User: The target is a HicB-like antitoxin domain protein from Picosynechococcus: MHWTVMVHKDEGSSFGVTVPDLPGCFSAGNSLEEALEQAKEAIELHLEAMLEDGEAIPMPRKRSEYPGDTDAIYALVEIDDRLVDGVTERINLTIPSWANSQIERYAKRTGNSKSGLMWRATLDQIQRETTPTID

The starting binder is a nanobody: QVQLQESGGGLVQPGGSLRLSCAASGSISSILFMGWYRQAPGKQRELVAAILSTGYRYYADSVKGRFTISRDNAKNTVYLQMNSLKPEDTAVYYCTANLLRSYALYWGQGTQVTVSS

How does it sit?

Expert: All structures and binding effects here are computed, not measured. Numbering is sequential along each chain. The binder's Leu32 and Phe33 in CDR1, framework Leu47, and Ala50 and Leu52 in CDR2 surround the target's Phe26, on a strand. CDR2 also reaches neighbouring target strands, while Tyr103 in CDR3 rests on the target's helical Leu45.

User: The binder's Leu32 packs against the target's Phe26 and Ser27. Does Leu32→Phe cost us any binding?

Expert: Yes, a large loss is predicted, and the mutant has no reliable docking position. The ring is probably too bulky here.

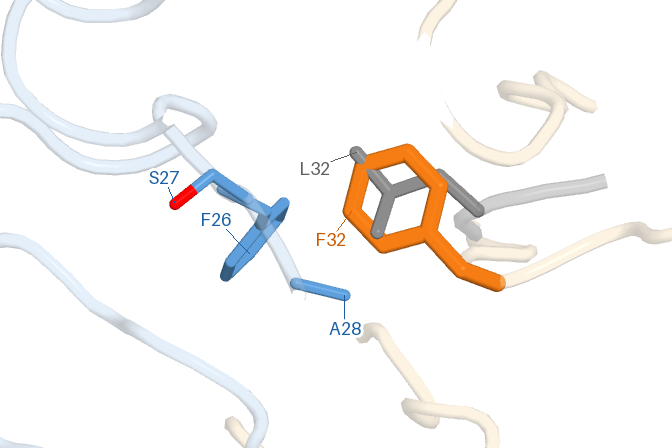
Leu32→Phe beside the target's Phe26, Ser27 and Ala28, with the old side chain gray, the new one orange and target residues blue. Dashes in these pictures mark polar contacts in a single prediction; the discussion ignores those that don't recur across predictions.

User: Tyr56 lies against the target's His8 and Thr18. Does Tyr56→Gly weaken or strengthen the association?

Expert: It is predicted to weaken it greatly, leaving the placement uncertain. Glycine likely uncovers those strand residues and makes CDR2 floppier.

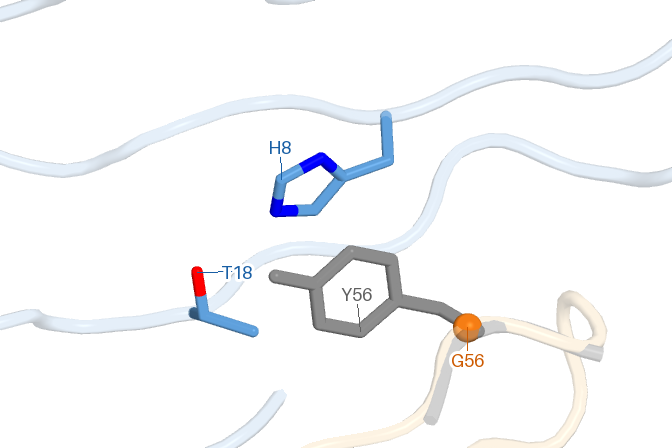
Tyr56→Gly with the target's His8 and Thr18.

User: Thr54 rests on the target's Gly16, and Tyr58 grazes its Pro23 and Phe26. Do Thr54→Tyr and Tyr58→Val together impair binding?

Expert: Yes, predicted binding is severely impaired, with no convincing complex. Tyr54 may crowd the strand, or Val58 may leave a gap; the pair cannot tell us which.

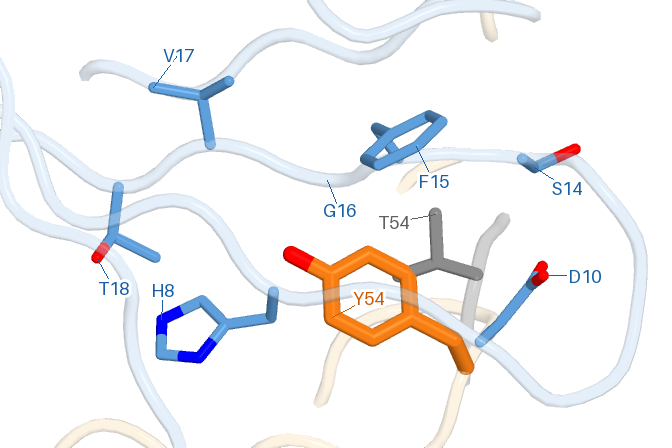
Thr54→Tyr near the target's His8, Gly16 and Thr18.

User: Leu52 packs against the target's Phe26, which Tyr58 only brushes. With Leu52→Gln and Tyr58→Trp, would the binder lose grip?

Expert: Yes, its modelled grip loosens and its position becomes unclear. A polar amide may suit Phe26 poorly, though the larger tryptophan could also be responsible.

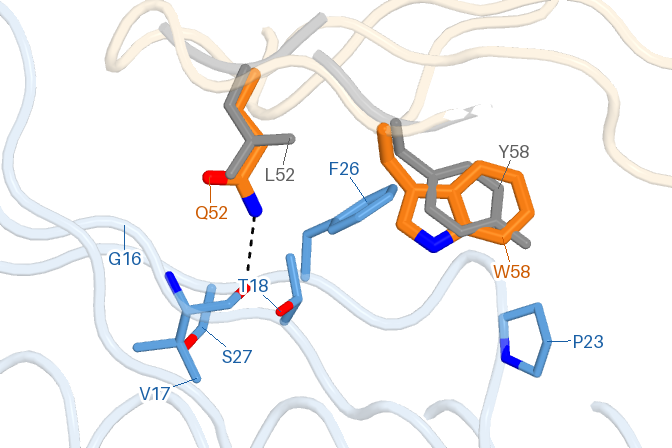
Leu52→Gln and Tyr58→Trp near the target's Thr18, Pro23 and Phe26.

User: Phe33 also touches the target's Phe26. Does Phe33→Thr cost anything?

Expert: No, predicted binding holds about level. Thr33 still meets Phe26, and Leu52 gains contact with the target's Gly16, so a ring seems dispensable here. The starting design remains the best so far.

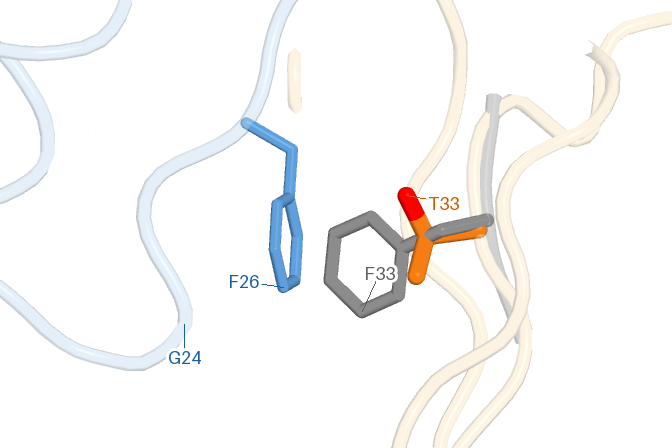
Phe33→Thr beside the target's Gly24 and Phe26.

User: Take that Phe33, against the target's Phe26, and Asn98 in CDR3, which has no lasting target contact. Do Phe33→Trp and Asn98→Gln weaken or strengthen the association?

Expert: They strengthen it in the prediction, and both carry forward. Trp33 stays on Phe26, while Gln98 just brushes the target's Gly24. The broader ring or the longer amide may fill spare room, but neither can be credited alone.

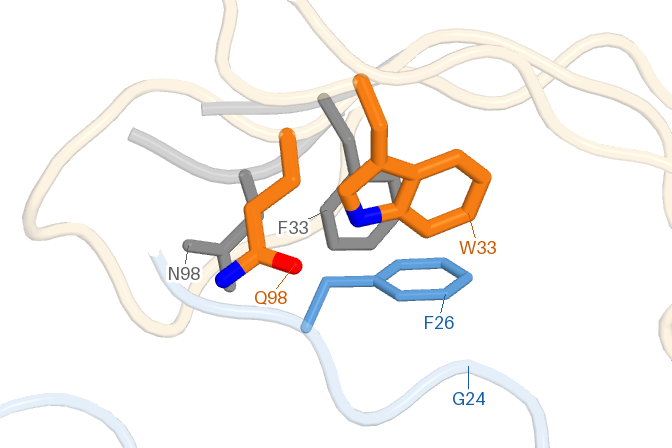
Phe33→Trp and Asn98→Gln with the target's Gly24 and Phe26.

User: In the best design so far, Thr54 hydrogen-bonds to the target's His8 and touches Asp10, while Tyr56 covers His8 and Thr18. Do Thr54→Ser and Tyr56→Leu impair binding?

Expert: Yes, computed binding is impaired. Ser54 trades the His8 bond for backbone hydrogen bonding with the target's Asp10 and Ser13, and Leu56 meets His8, Val17 and Thr18. Losing that bond or the flat ring may outweigh the new contacts.

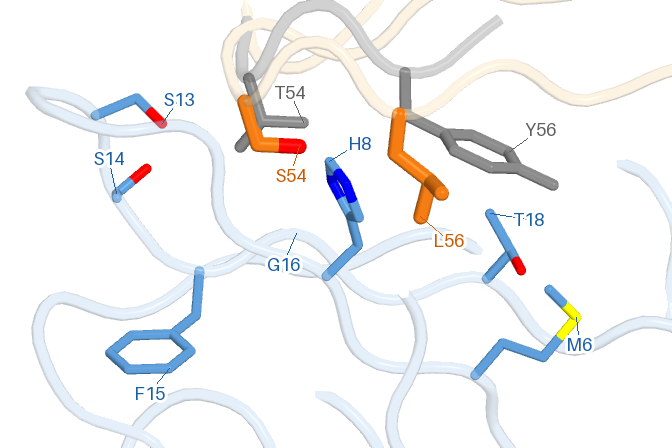
Thr54→Ser and Tyr56→Leu near the target's His8, Ser13 and Thr18.

User: Leu32 sits on the target's Phe26 and Ser27, and Trp33 on Phe26. Would Leu32→Tyr with Trp33→Tyr lose grip?

Expert: Yes, the predicted grip loosens drastically, and no dependable pose emerges. Given the Phe32 result, I suspect crowding at position 32, though this mutant does not isolate it.

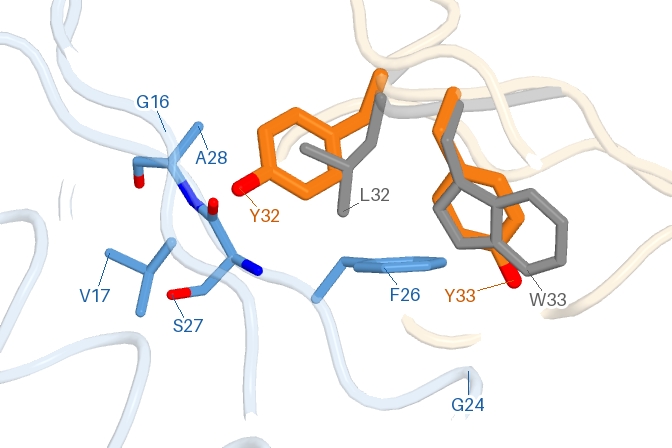
Leu32→Tyr and Trp33→Tyr near the target's Gly24, Phe26 and Ser27.

User: Does Leu32→Val, at that same contact with the target's Phe26 and Ser27, cost us binding?

Expert: Yes, some predicted binding is lost. Val32 keeps Ser27 but loses Phe26, the binder shifts, and Leu52 picks up the target's Gly16. Valine appears too short to span both residues as leucine does.

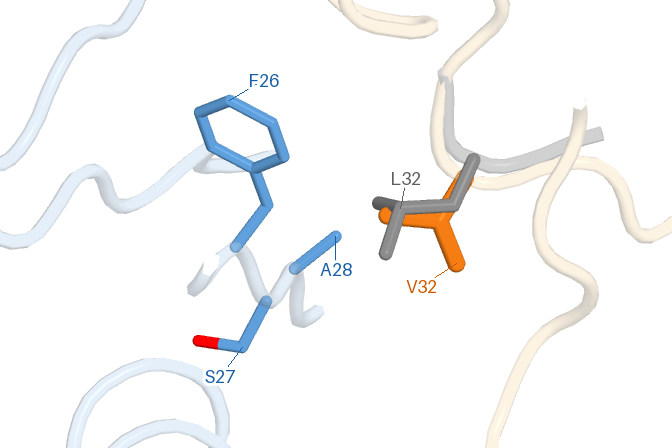
Leu32→Val beside the target's Phe26, Ser27 and Ala28.

User: Leu52 leans on the target's Phe26. Does Leu52→Phe weaken or strengthen the association?

Expert: It weakens the modelled association. Phe52 keeps Phe26 and adds the target's His8 and Thr18, while Tyr56 reaches its Met6. The extra contacts do not explain the decline; perhaps leucine's shape simply fits better.

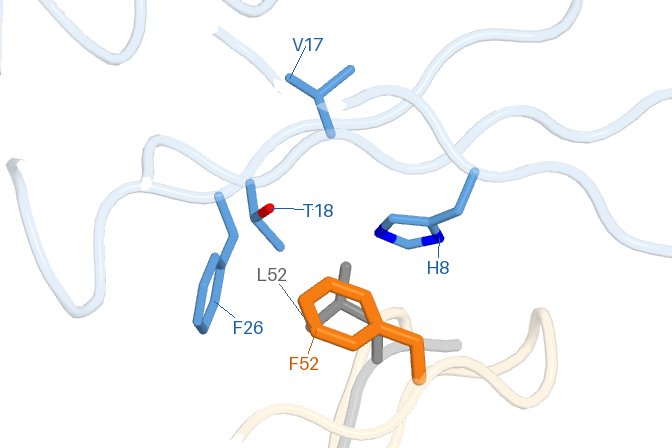
Leu52→Phe among the target's His8, Val17, Thr18 and Phe26.

User: Ala50 also lies against the target's Phe26. Does Ala50→Met impair binding?

Expert: Yes, severely in the prediction, and the binder finds no trustworthy placement. Since even alanine's methyl group reaches Phe26, methionine probably takes up space the target's ring needs.

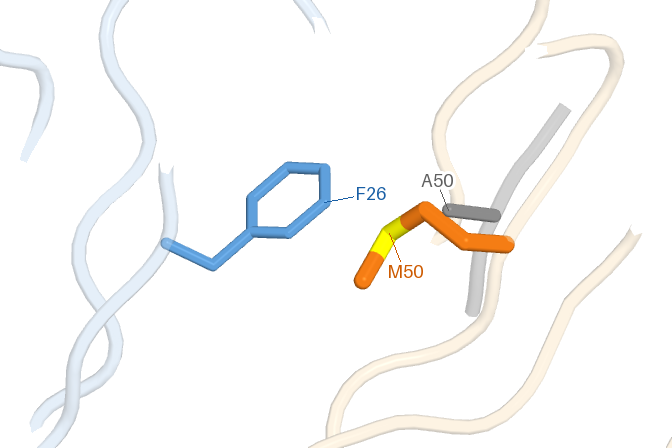
Ala50→Met beside the target's Phe26.

User: Back at Leu32, on the target's Phe26 and Ser27, would Leu32→Tyr alone lose grip?

Expert: Yes, a much looser grip is expected, again without a credible pose. Tyr32 therefore suffices for a large loss even with Trp33 kept. The site seems too tight for rings, yet underfilled by valine.

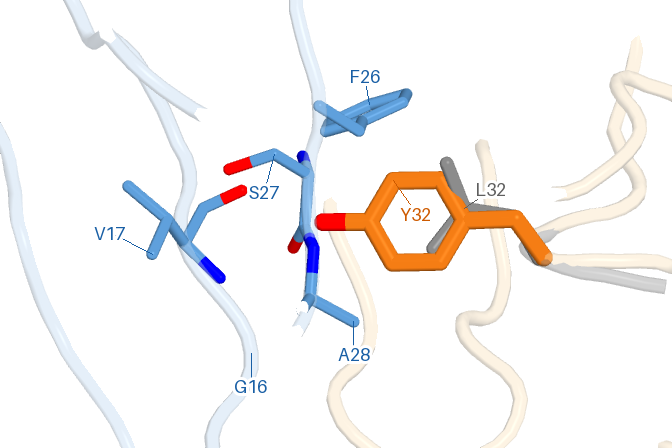
Leu32→Tyr near the target's Phe26, Ser27 and Ala28.

User: Ser102 in CDR3 makes no consistent target contact. Does Ser102→Thr cost anything?

Expert: No, it gains predicted binding and joins the best design so far. Thr102 only skims the target's Leu45, but neighbouring Tyr103 now hydrogen-bonds to the target's Gln38, at both side chain and backbone. The branched threonine may help indirectly by steadying the loop.

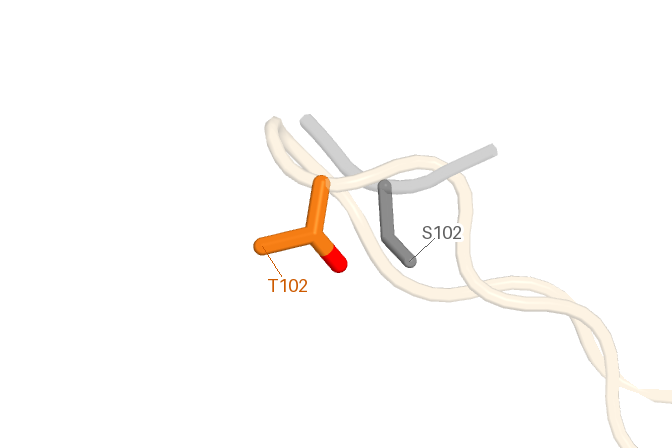
Ser102→Thr, with no target residue close enough to be drawn.

User: Arg101 lightly touches Gln38 and Glu41 on the target's helix. Does Arg101→Tyr weaken or strengthen the association?

Expert: It is predicted to strengthen it, so Tyr101 carries forward. It packs against Gln38 and hydrogen-bonds to the target's Glu34. Leu100 also gains the target's Ala28, and Tyr103 a hydrogen bond to Ser27. A rigid ring with a polar tip seems to anchor CDR3 better than flexible arginine, despite the nearby acidic residues.

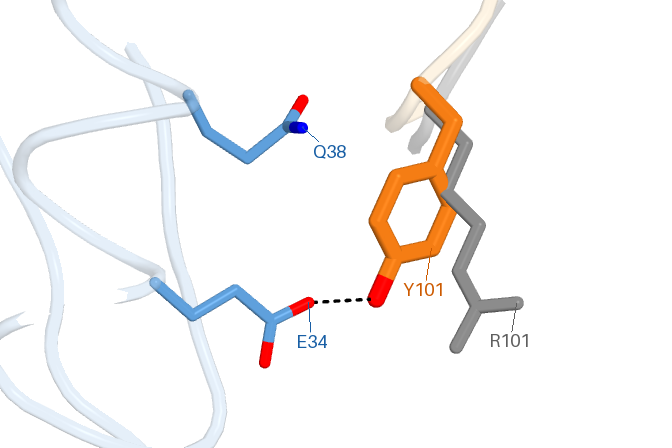
Arg101→Tyr beside the target's Glu34 and Gln38.

User: With Tyr101 bonded to the target's Glu34 and resting on Gln38, does Tyr101→Ile impair binding?

Expert: Yes, modelled binding suffers. Ile101 holds no stable contact, Leu100 leaves the target's Ala28, and Tyr103 loses its bonds to Ser27 and the Gln38 backbone. Thr54 gains the target's Ser14, apparently without compensating. Isoleucine is hydrophobic but lacks tyrosine's reach and hydroxyl, which likely support the whole loop.

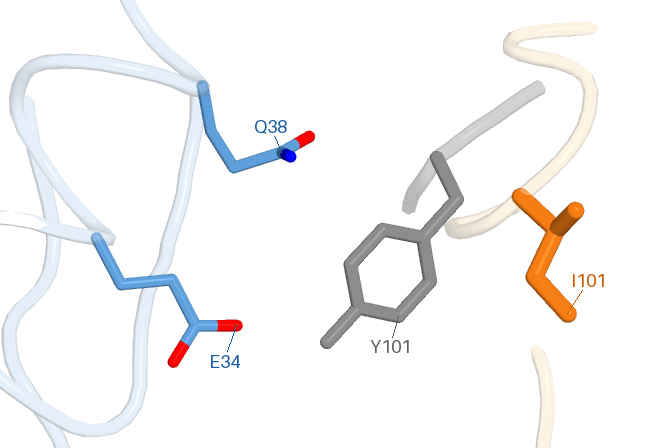
Tyr101→Ile beside the target's Glu34 and Gln38.

User: Leu52 contacts the target's Phe26, while Tyr106 in CDR3 has no regular contact. Would Leu52→Ile with Tyr106→Trp lose grip?

Expert: Yes, the computed grip loosens sharply. Ile52 meets the target's Thr18 and Phe26, and Trp106 stays off the target. Leu100 again loses Ala28, and Tyr103 its bonds to Ser27 and the Gln38 backbone. Either mutation might unsettle CDR3, Ile52 by tilting the binder or Trp106 by reshaping the loop.

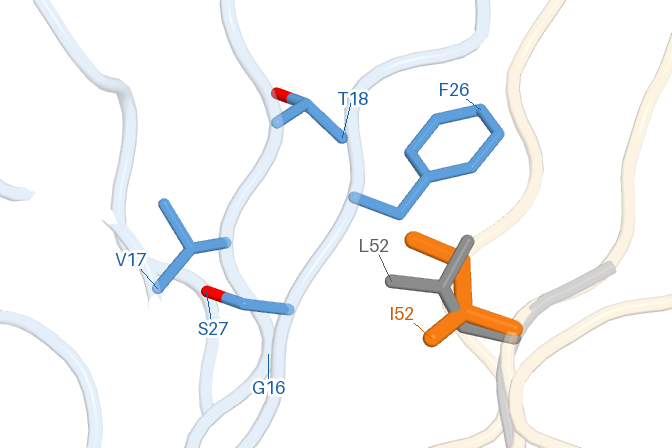
Leu52→Ile near the target's Gly16, Thr18 and Phe26.

User: Which design is best overall?

Expert: The one combining Phe33→Trp, Asn98→Gln, Ser102→Thr and Arg101→Tyr. It is predicted to bind far better than the start, with a confidently modelled interface.

Its sequence is: QVQLQESGGGLVQPGGSLRLSCAASGSISSILWMGWYRQAPGKQRELVAAILSTGYRYYADSVKGRFTISRDNAKNTVYLQMNSLKPEDTAVYYCTAQLLYTYALYWGQGTQVTVSS

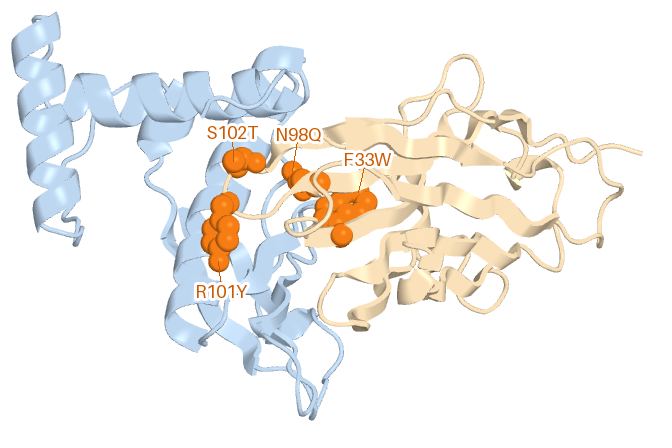
The final complex, with the target pale blue, the binder pale orange and the side chains that differ from the start as orange spheres.

User: What does this target want from a binder?

Expert: The predictions favor a snug, largely nonpolar cradle for the target's Phe26, formed by the binder's Leu32, Trp33, Leu47, Ala50, Leu52 and Tyr58. They favor leucine at 32 and 52 and a small residue at 50. Position 33 is more tolerant, and tryptophan's benefit is seen only alongside Gln98. On the neighbouring strands, they favor keeping Thr54 against the target's Gly16 and Tyr56 over His8 and Thr18.

Along the target's helix, they favor aromatic side chains that can hydrogen-bond. Tyr101 reaches Glu34, while Tyr103 bonds to Ser27 and Gln38 and packs against Glu41, Ala42 and Leu45. Thr102 probably supports them, and Leu100 covers the target's Ala28.

They argue against rings or valine at 32, methionine at 50, phenylalanine at 52, glycine at 56 and isoleucine at 101, even where a change adds contacts.